Researcher: The target is Spore-associated protein A from an unclassified Streptomyces, possibly just one domain of it: MTISPVAHAGGYGCAGNLIDQHRAVAYPGQVLYGYFYLYYDPATGRNCGVMVSNTDGGSGVSKPMVAGIYVCNTPPGTLCNSASTWDEDAGNYKTFAGPVSVNAAGKCISVGGSIEYAGRKAIVDTDSYHCG

The starting binder is an antibody Fv: VH: DVQLQESGPSLVKPSQTLSLTCSVTGDSVSSGYWSWIRKFPGNRLEYMGFVNFFGLTFYNPSLKSRISITRDTSKNQYYLDLNSVTTEDTATYYCANDAEQYWGQGTLVTVSA VL: DIVLTQSPATLSVTPGNSVSLSCRASQSVDAKLHWYQQKSHESPRLLIKYASQLESGIPSRFSGSGSGTDFTLSINSVETEDFGMYFCQQTSGYPRTFGGGTKLEIK

Co-folded model of the target and the binder:
């Protein structure tokens, strides 16, 4: 497994501090396939995300992976069904998808993505949050 | 207002692929969440899956990789393909958006030899 | 899958009376529980979203409460147009699931 050479703030091409993470749990079977990591860089005001697979999620094996981040128009705690801008990275990757980033100053975001491996698909799909 | 309308065959033979189209007006399929739901005889509803903003899809595991949901933003349509159907797939099929706020009228699909 | 159990299966009521319909989840769904009405030969209609938020255009006699695993849809002073099927849906876990429904019928 390739991990970021930086064991500090930032990672996987995202700058700033880790501010959240989300479990990517695969169905069927509810197997943890990895994490979506969300970073915030106060120097630029950008939110940045990355979807990282673990061993059970096929780290090291080329497989479909997606990372995405949206600037949401919907209230916090609700589905992000309206977005003004977004960034996404989708492809066949061995370790991670991303980085993806947006400037969401004064607005909410949503993050999401997927890992497909071994007949299962893990998904992350947050509500509108991190408003500010 | 957002309006959704299902179209496709009303009769499909076992082992064939069921293909349905949802035509959307009043909103763009390139924004939001776009779902397929079906209602079996006996009033049981099953959530089949969605496609969202950046093309993220989720499919109910009960459908065992038989399902595909795709979209065509130039036609403002999204699609259901369900392959290898059996008589147990006989149901009324609905397209719906946005935590299922707006639903199509539904289309009955019968799977029969 | 998160199982939603609706009770009662059938509820007979005289118009003008008030009723409560129950939806119980097999694990916490936080507030991500939504209520739909479906009349004969119609598509489902969203009534309540996120447990307690009344959808625009829905009469104020409808209300929702609860969080976690126990949820209630209340209809104050049932009108004849309210008879039909009522379904709850959770969007907290995958797959999203529906309850088996409650039929509201005239007594």
């Amino acid at each position: 497994m390739t991990i970021s050479p930086v064991a500090h703030a930032g990672g996987y091409g995202c700058a700033g501090n880790l501010i959240d993470q989300h479990r990517a749990v695969a169905y069927p079977g509810q197997v943890l396939y990895g994490y979506f990591y969300l970073y915030y860089d106060p120097a630029t005001g950008r939110n940045c995300g990355v979807m990282v697979s673990n061993t059970d999620g096929g780290s090291g094996v080329s497989k479909p992976m997606v990372a995405g981040i949206y600037v949401c128009n919907t209230p916090p705690g609700t589905l992000c069904n309206s977005a003004s801008t977004w960034d996404e990275d989708a492809g066949n990757y061995k370790t991670f998808a991303g980085p993806v980033s947006v400037n969401a100053a004064g607005k909410c975001i949503s993050v999401g993505g997927s890992i497909e491996y071994a007949g299962r698909k893990a998904i992350v799909d947050t509500d509108s949050y991190h408003c500010g | 207002d957002v309006q959704l309308q299902e179209s496709g065959p009303s009769l499909v033979k076992p082992s064939q692929t069921l293909s349905l189209t949802c035509s959307v007006t009043g909103d763009s399929v390139s924004s939001g969440y776009w779902s397929w739901i079906r209602k079996f005889p006996g009033n049981r509803l099953e959530y089949m899956g969605f496609v969202n903003f950046f093309g993220l899809t989720f499919y109910n595991p009960s459908l065992k990789s038989r399902i595909s949901i795709t979209r065509d933003t130039s036609k403002n349509q999204y699609y259901l393909d369900l392959n290898s159907v059996t008589t147990e797939d006989t149901a009324t099929y609905y397209c719906a958006n946005d935590a299922e706020q707006y639903w199509g009228q539904g289309t009955l699909v019968t799977v029969s030899a | 899958d998160i199982v939603l159990t609706q009770s009662p299966a059938t509820l007979s009521v005289t118009p003008g009376n008030s009723v409560s319909l129950s939806c119980r989840a097999s694990q916490s769904v936080d507030a991500k529980l939504h209520w739909y009405q479906q009349k004969s030969h119609e598509s489902p209609r969203l009534l309540i979203k996120y447990a307690s938020q009344l959808e625009s255009g829905i009469p104020s006699r409808f209300s929702g409460s609860g969080s976690g695993t126990d949820f209630t849809l209340s209809i104050n002073s049932v009108e004849t147009e309210d008879f039909g099927m009522y379904f709850c849906q959770q969007t907290s876990g995958y797959p999203r699931t529906f309850g088996g429904g409650t039929k509201l019928e005239i007594k």

Where does it sit?

Modeller: VH lies against target strands carrying Y70, I123 and D125. Both chains reach the target loop around L79, and VL also meets target Y27 and D127. Numbering is sequential along each chain. Every structure and outcome here is a computed prediction, with nothing measured in a lab.

Researcher: Each trial is compared with the incumbent, the best design so far. VH Y33, in CDR-H1, rests against target L79 and D125 and hydrogen-bonds to D125. If Y33N were the only difference, would binding remain the same?

Modeller: No, it is predicted to decrease sharply. No reliable bound arrangement emerges, so new contacts are unknown. Asparagine is probably too short to replace both the ring and its hydroxyl.

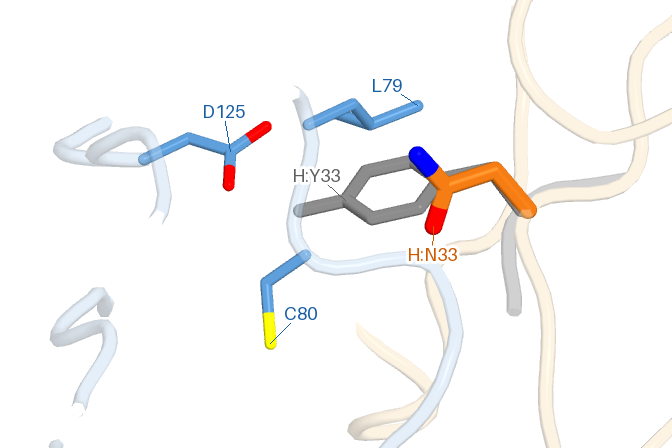
VH Y33N is overlaid on the earlier pose, with the old side chain gray, the new one orange, and target L79, C80 and D125 blue. Dashes in these pictures mark polar contacts in a single prediction; the description keeps to bonds found in a majority of the models.

Researcher: VH F53, in CDR-H2, leans on target Y70. Might you tell me whether F53T makes a weaker binder?

Modeller: Yes, a weaker one, as modelled. Threonine still touches Y70, but presumably offers less surface than the aromatic ring.

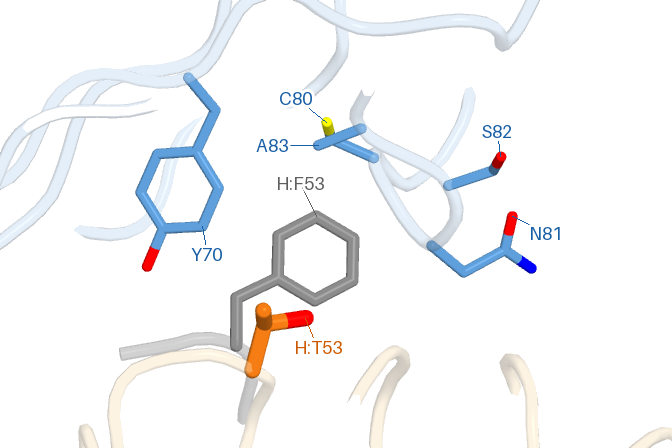
VH F53T is shown with target Y70 and C80 through A83.

Researcher: VH F50, also in CDR-H2, only grazes target I123 and D125. With F50I, would you call the binder stronger or weaker?

Modeller: Much weaker in the prediction, with no dependable placement on the target. Those faint contacts don't explain it; the ring may support neighbouring binder residues.

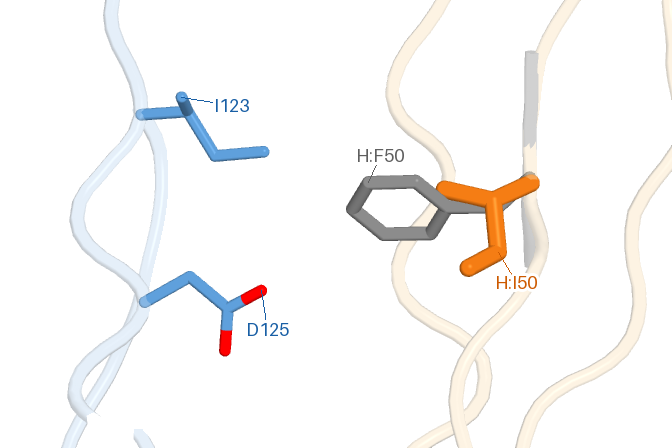
VH F50I is overlaid on the earlier pose beside target I123 and D125.

Researcher: VL Y50, in CDR-L2, lies against target T78 and hydrogen-bonds to the L79 backbone. With Y50R alone, would binding stay the same?

Modeller: No, predicted binding falls steeply, and the complex is too uncertain to read contacts from. Flexible, charged arginine may be a poor substitute for a flat ring against this loop.

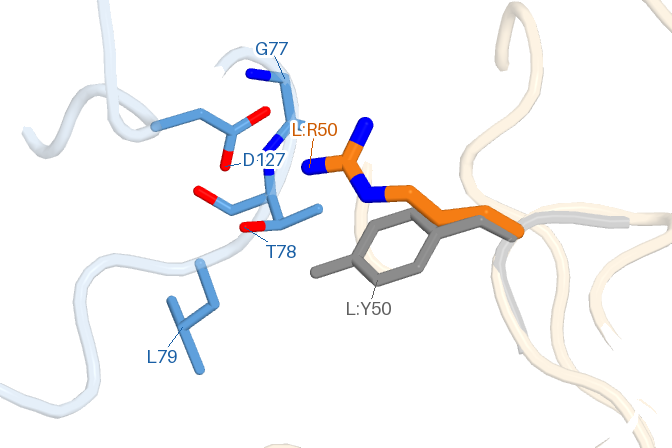
VL Y50R is overlaid on the earlier pose near target G77, T78, L79 and D127.

Researcher: VH F54, in CDR-H2, contacts target V66, G68, Y70 and E88. I wonder whether F54T weakens the binder.

Modeller: Not weaker; predicted to be far stronger, in fact, and F54T joins the incumbent. Threonine keeps only the Y70 contact, so contacts alone don't explain the gain. Perhaps the bulky ring crowds these strands or sits poorly beside charged E88.

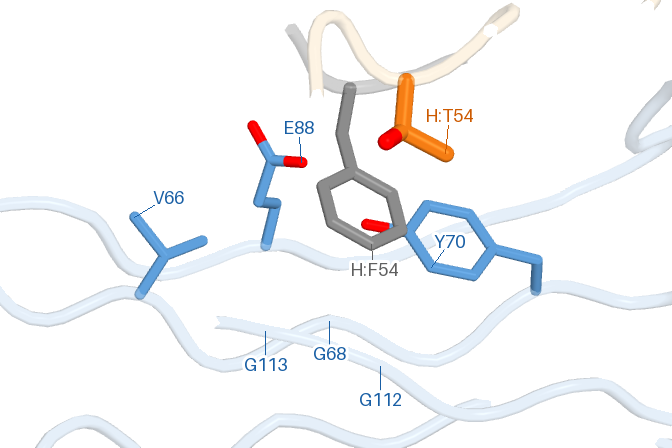
VH F54T is shown with target V66, G68, Y70 and E88.

Researcher: VH A99, in CDR-H3, just brushes target L79. Would A99V give a stronger or weaker binder?

Modeller: Stronger, by the prediction, so it is carried forward. Valine settles against L79, and neighbouring VH D98 now does too. The branched side chain likely covers more of that hydrophobic leucine.

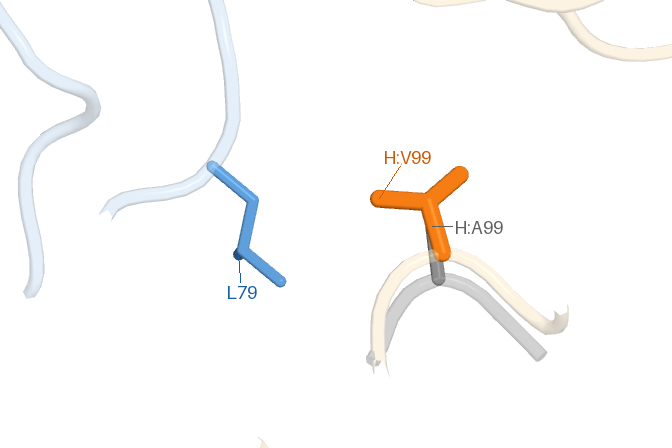
VH A99V is shown beside target L79.

Researcher: VL Y94, in CDR-L3, touches target Y27 and I123 and hydrogen-bonds to D125. If Y94L were the only change from the incumbent, would binding be unchanged?

Modeller: No, it is expected to increase, and the mutation is kept. Leucine retains the I123 contact and gives up the D125 bond, while a backbone hydrogen bond to Y27 appears. A more compact hydrophobic side chain may let the loop sit better.

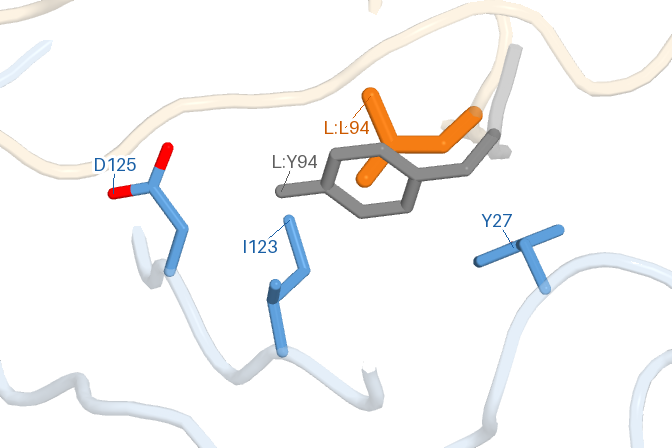
VL Y94L is shown with target Y27, I123 and D125.

Researcher: VL Y50 still holds target T78 and the L79 backbone. Could you tell me whether Y50H makes the binder weaker?

Modeller: Yes, weaker as computed. Histidine makes no lasting target contact. Although aromatic, it probably cannot reach as far as tyrosine's hydroxyl.

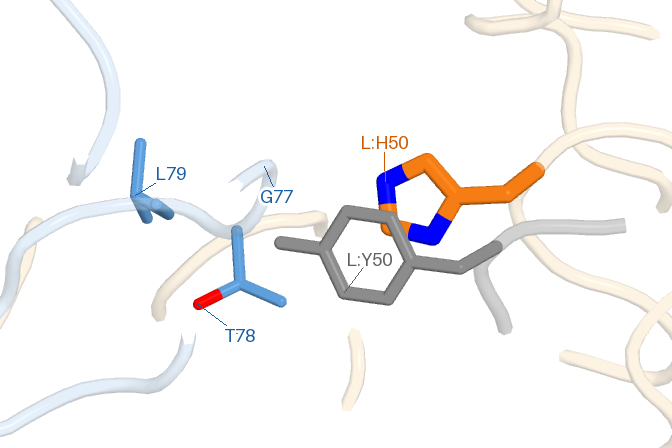
VL Y50H is shown with target G77, T78 and L79.

Researcher: VH S31, in CDR-H1, skims target N81 and S82. Would you call the S31T variant stronger or weaker?

Modeller: Neither; predicted binding is comparable, so the incumbent keeps serine. Threonine skims the same residues, and its extra methyl apparently finds little to bury.

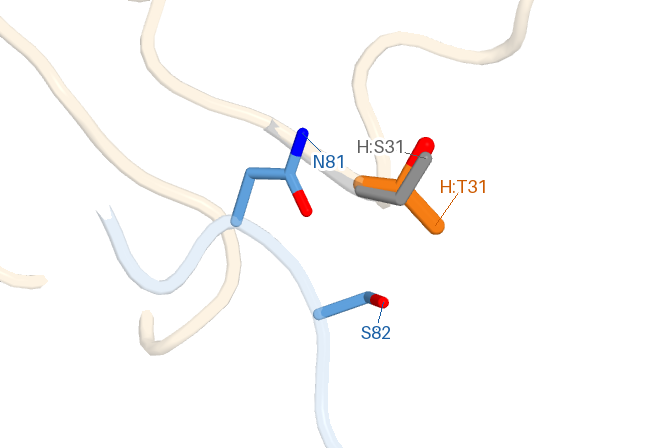
VH S31T is shown beside target N81 and S82.

Researcher: VL L94 has its backbone bond to target Y27 and its contact with I123. Would binding hold steady with L94G alone?

Modeller: No, modelled binding decreases. Glycine loses both interactions and only grazes Y27. It has no side chain to cover I123 and may loosen the loop, so shrinking this position seems to help only up to a point.

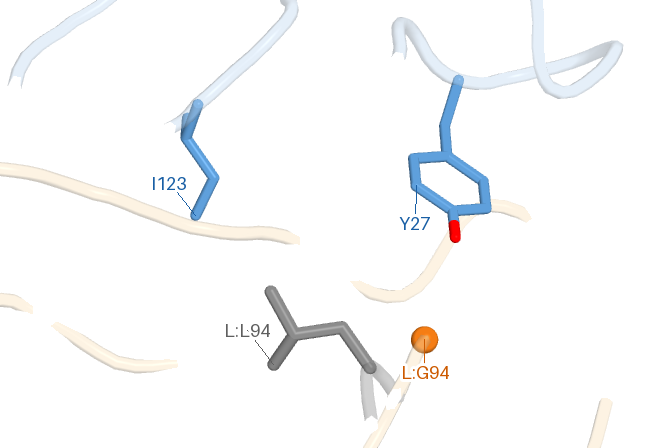
VL L94G is shown with target Y27 and I123.

Researcher: VH D98, in CDR-H3, sits against target L79 and hydrogen-bonds to N81. I wonder whether D98S gives a weaker binder.

Modeller: Yes, the prediction is weaker. Serine scarcely reaches either residue, and is likely too short to replace the carboxylate as a partner for N81.

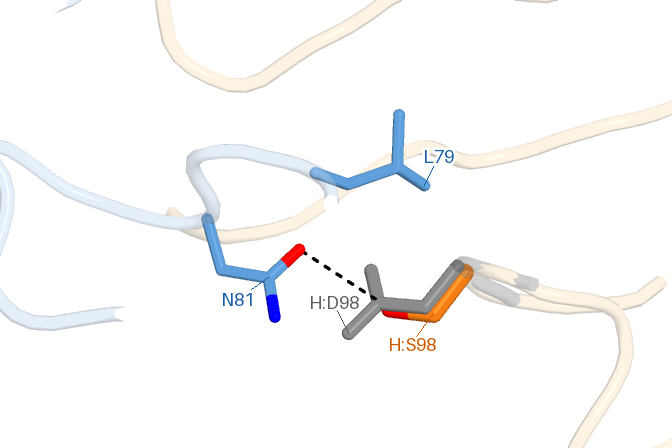
VH D98S is shown with target L79 and N81.

Researcher: Back at VL Y50, against target T78 and the L79 backbone, would Y50T be stronger or weaker?

Modeller: Weaker, as predicted. Threonine has no stable contact with the target. It offers a hydroxyl, but presumably too close to its own backbone to span the gap.

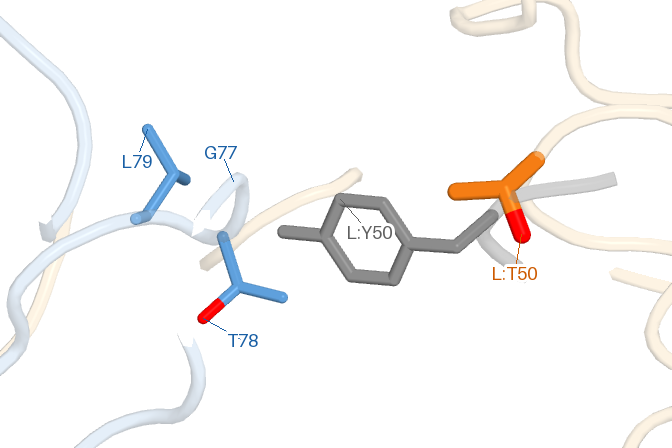
VL Y50T is shown beside target G77, T78 and L79.

Researcher: If VL Y50N were the only change, replacing that same tyrosine at target T78 and L79, would binding remain the same?

Modeller: No, it is computed to decrease. Asparagine finds no persistent partner on the target. VL K32 gains a hydrogen bond to the target G77 backbone, which apparently does not make up for the tyrosine.

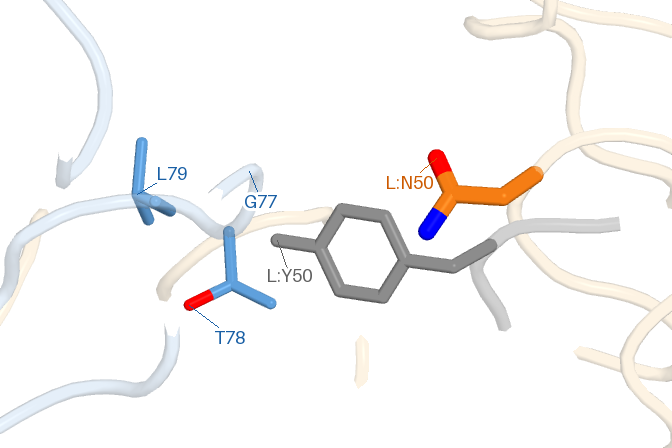
VL Y50N is shown near target G77, T78 and L79.

Researcher: VL Y50A removes the ring and hydroxyl that meet target T78 and L79. Might that make the binder weaker?

Modeller: Yes, predicted binding weakens. Alanine keeps no steady hold, and VH D98 also loses its L79 contact and N81 hydrogen bond. This suggests that the two chains' grips on this target loop are linked.

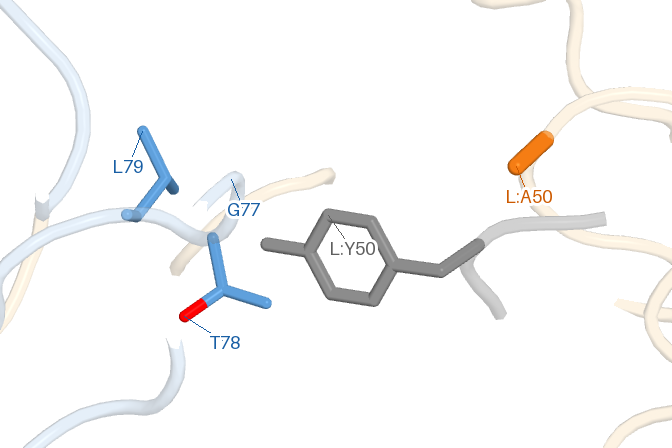
VL Y50A is shown with target G77, T78 and L79.

Researcher: VH Y33 still meets target L79 and D125, hydrogen-bonding to the latter. With Y33R, would you call the result stronger or weaker?

Modeller: Far weaker in the prediction. Arginine touches L79 and forms a salt bridge with D125, while VH D98 loses its bond to target N81. Together with Y33N, this suggests that tyrosine's rigid shape matters more than simply offering D125 a polar partner.

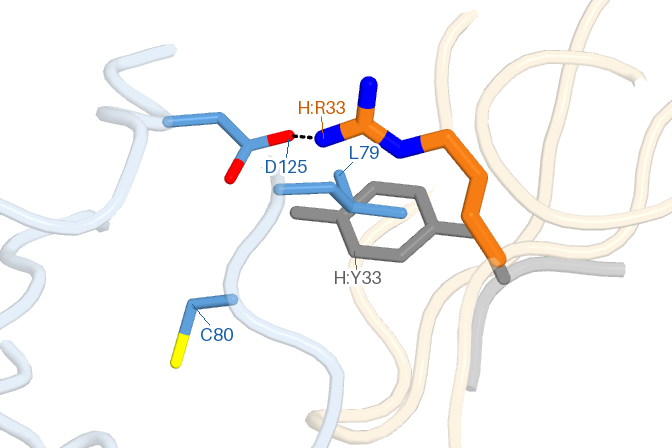
VH Y33R is shown with target L79, C80 and D125.

Researcher: Which design comes out best overall?

Modeller: The one carrying VH F54T + VH A99V + VL Y94L, predicted to bind far better than the start, with a confidently modelled interface: VH: DVQLQESGPSLVKPSQTLSLTCSVTGDSVSSGYWSWIRKFPGNRLEYMGFVNFTGLTFYNPSLKSRISITRDTSKNQYYLDLNSVTTEDTATYYCANDVEQYWGQGTLVTVSA VL: DIVLTQSPATLSVTPGNSVSLSCRASQSVDAKLHWYQQKSHESPRLLIKYASQLESGIPSRFSGSGSGTDFTLSINSVETEDFGMYFCQQTSGLPRTFGGGTKLEIK

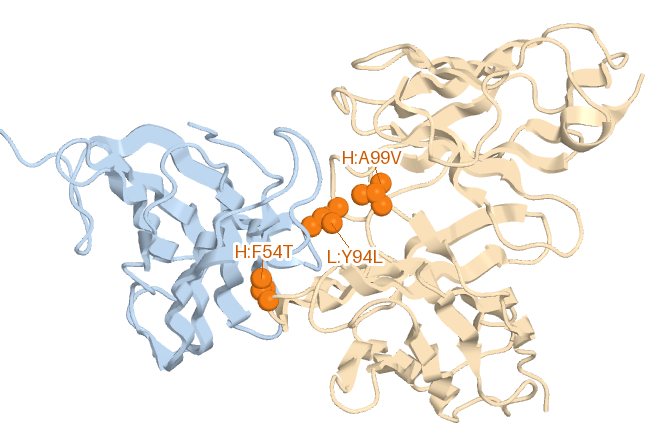
The whole final complex is shown with the target pale blue, the binder pale orange, and side chains that differ from the start as orange spheres.

Researcher: What does this target want from a binder?

Modeller: The predictions favor a close hold on the target loop from T78 to S82. That means tyrosines at VH 33 and VL 50, each combining a ring contact with a hydrogen bond, with VH Y33 also bridging to target D125. They also favor aspartate at VH 98 for target N81, valine at VH 99 for L79, and phenylalanine at VH 53, spanning Y70 and the loop.

Along the strands, they prefer threonine to phenylalanine at VH 54, and a medium-sized hydrophobic residue, leucine, at VL 94. VH L56, T57, F58 and P61 also contact the target, and VL K32 forms a salt bridge with target D127, but alternatives there are untested.

The predictions argue against replacing either tyrosine, shortening VH F53 or D98, or stripping VL 94 to glycine. They also caution against treating a light contact as dispensable: VH S31 tolerates threonine, but VH F50 does not tolerate isoleucine.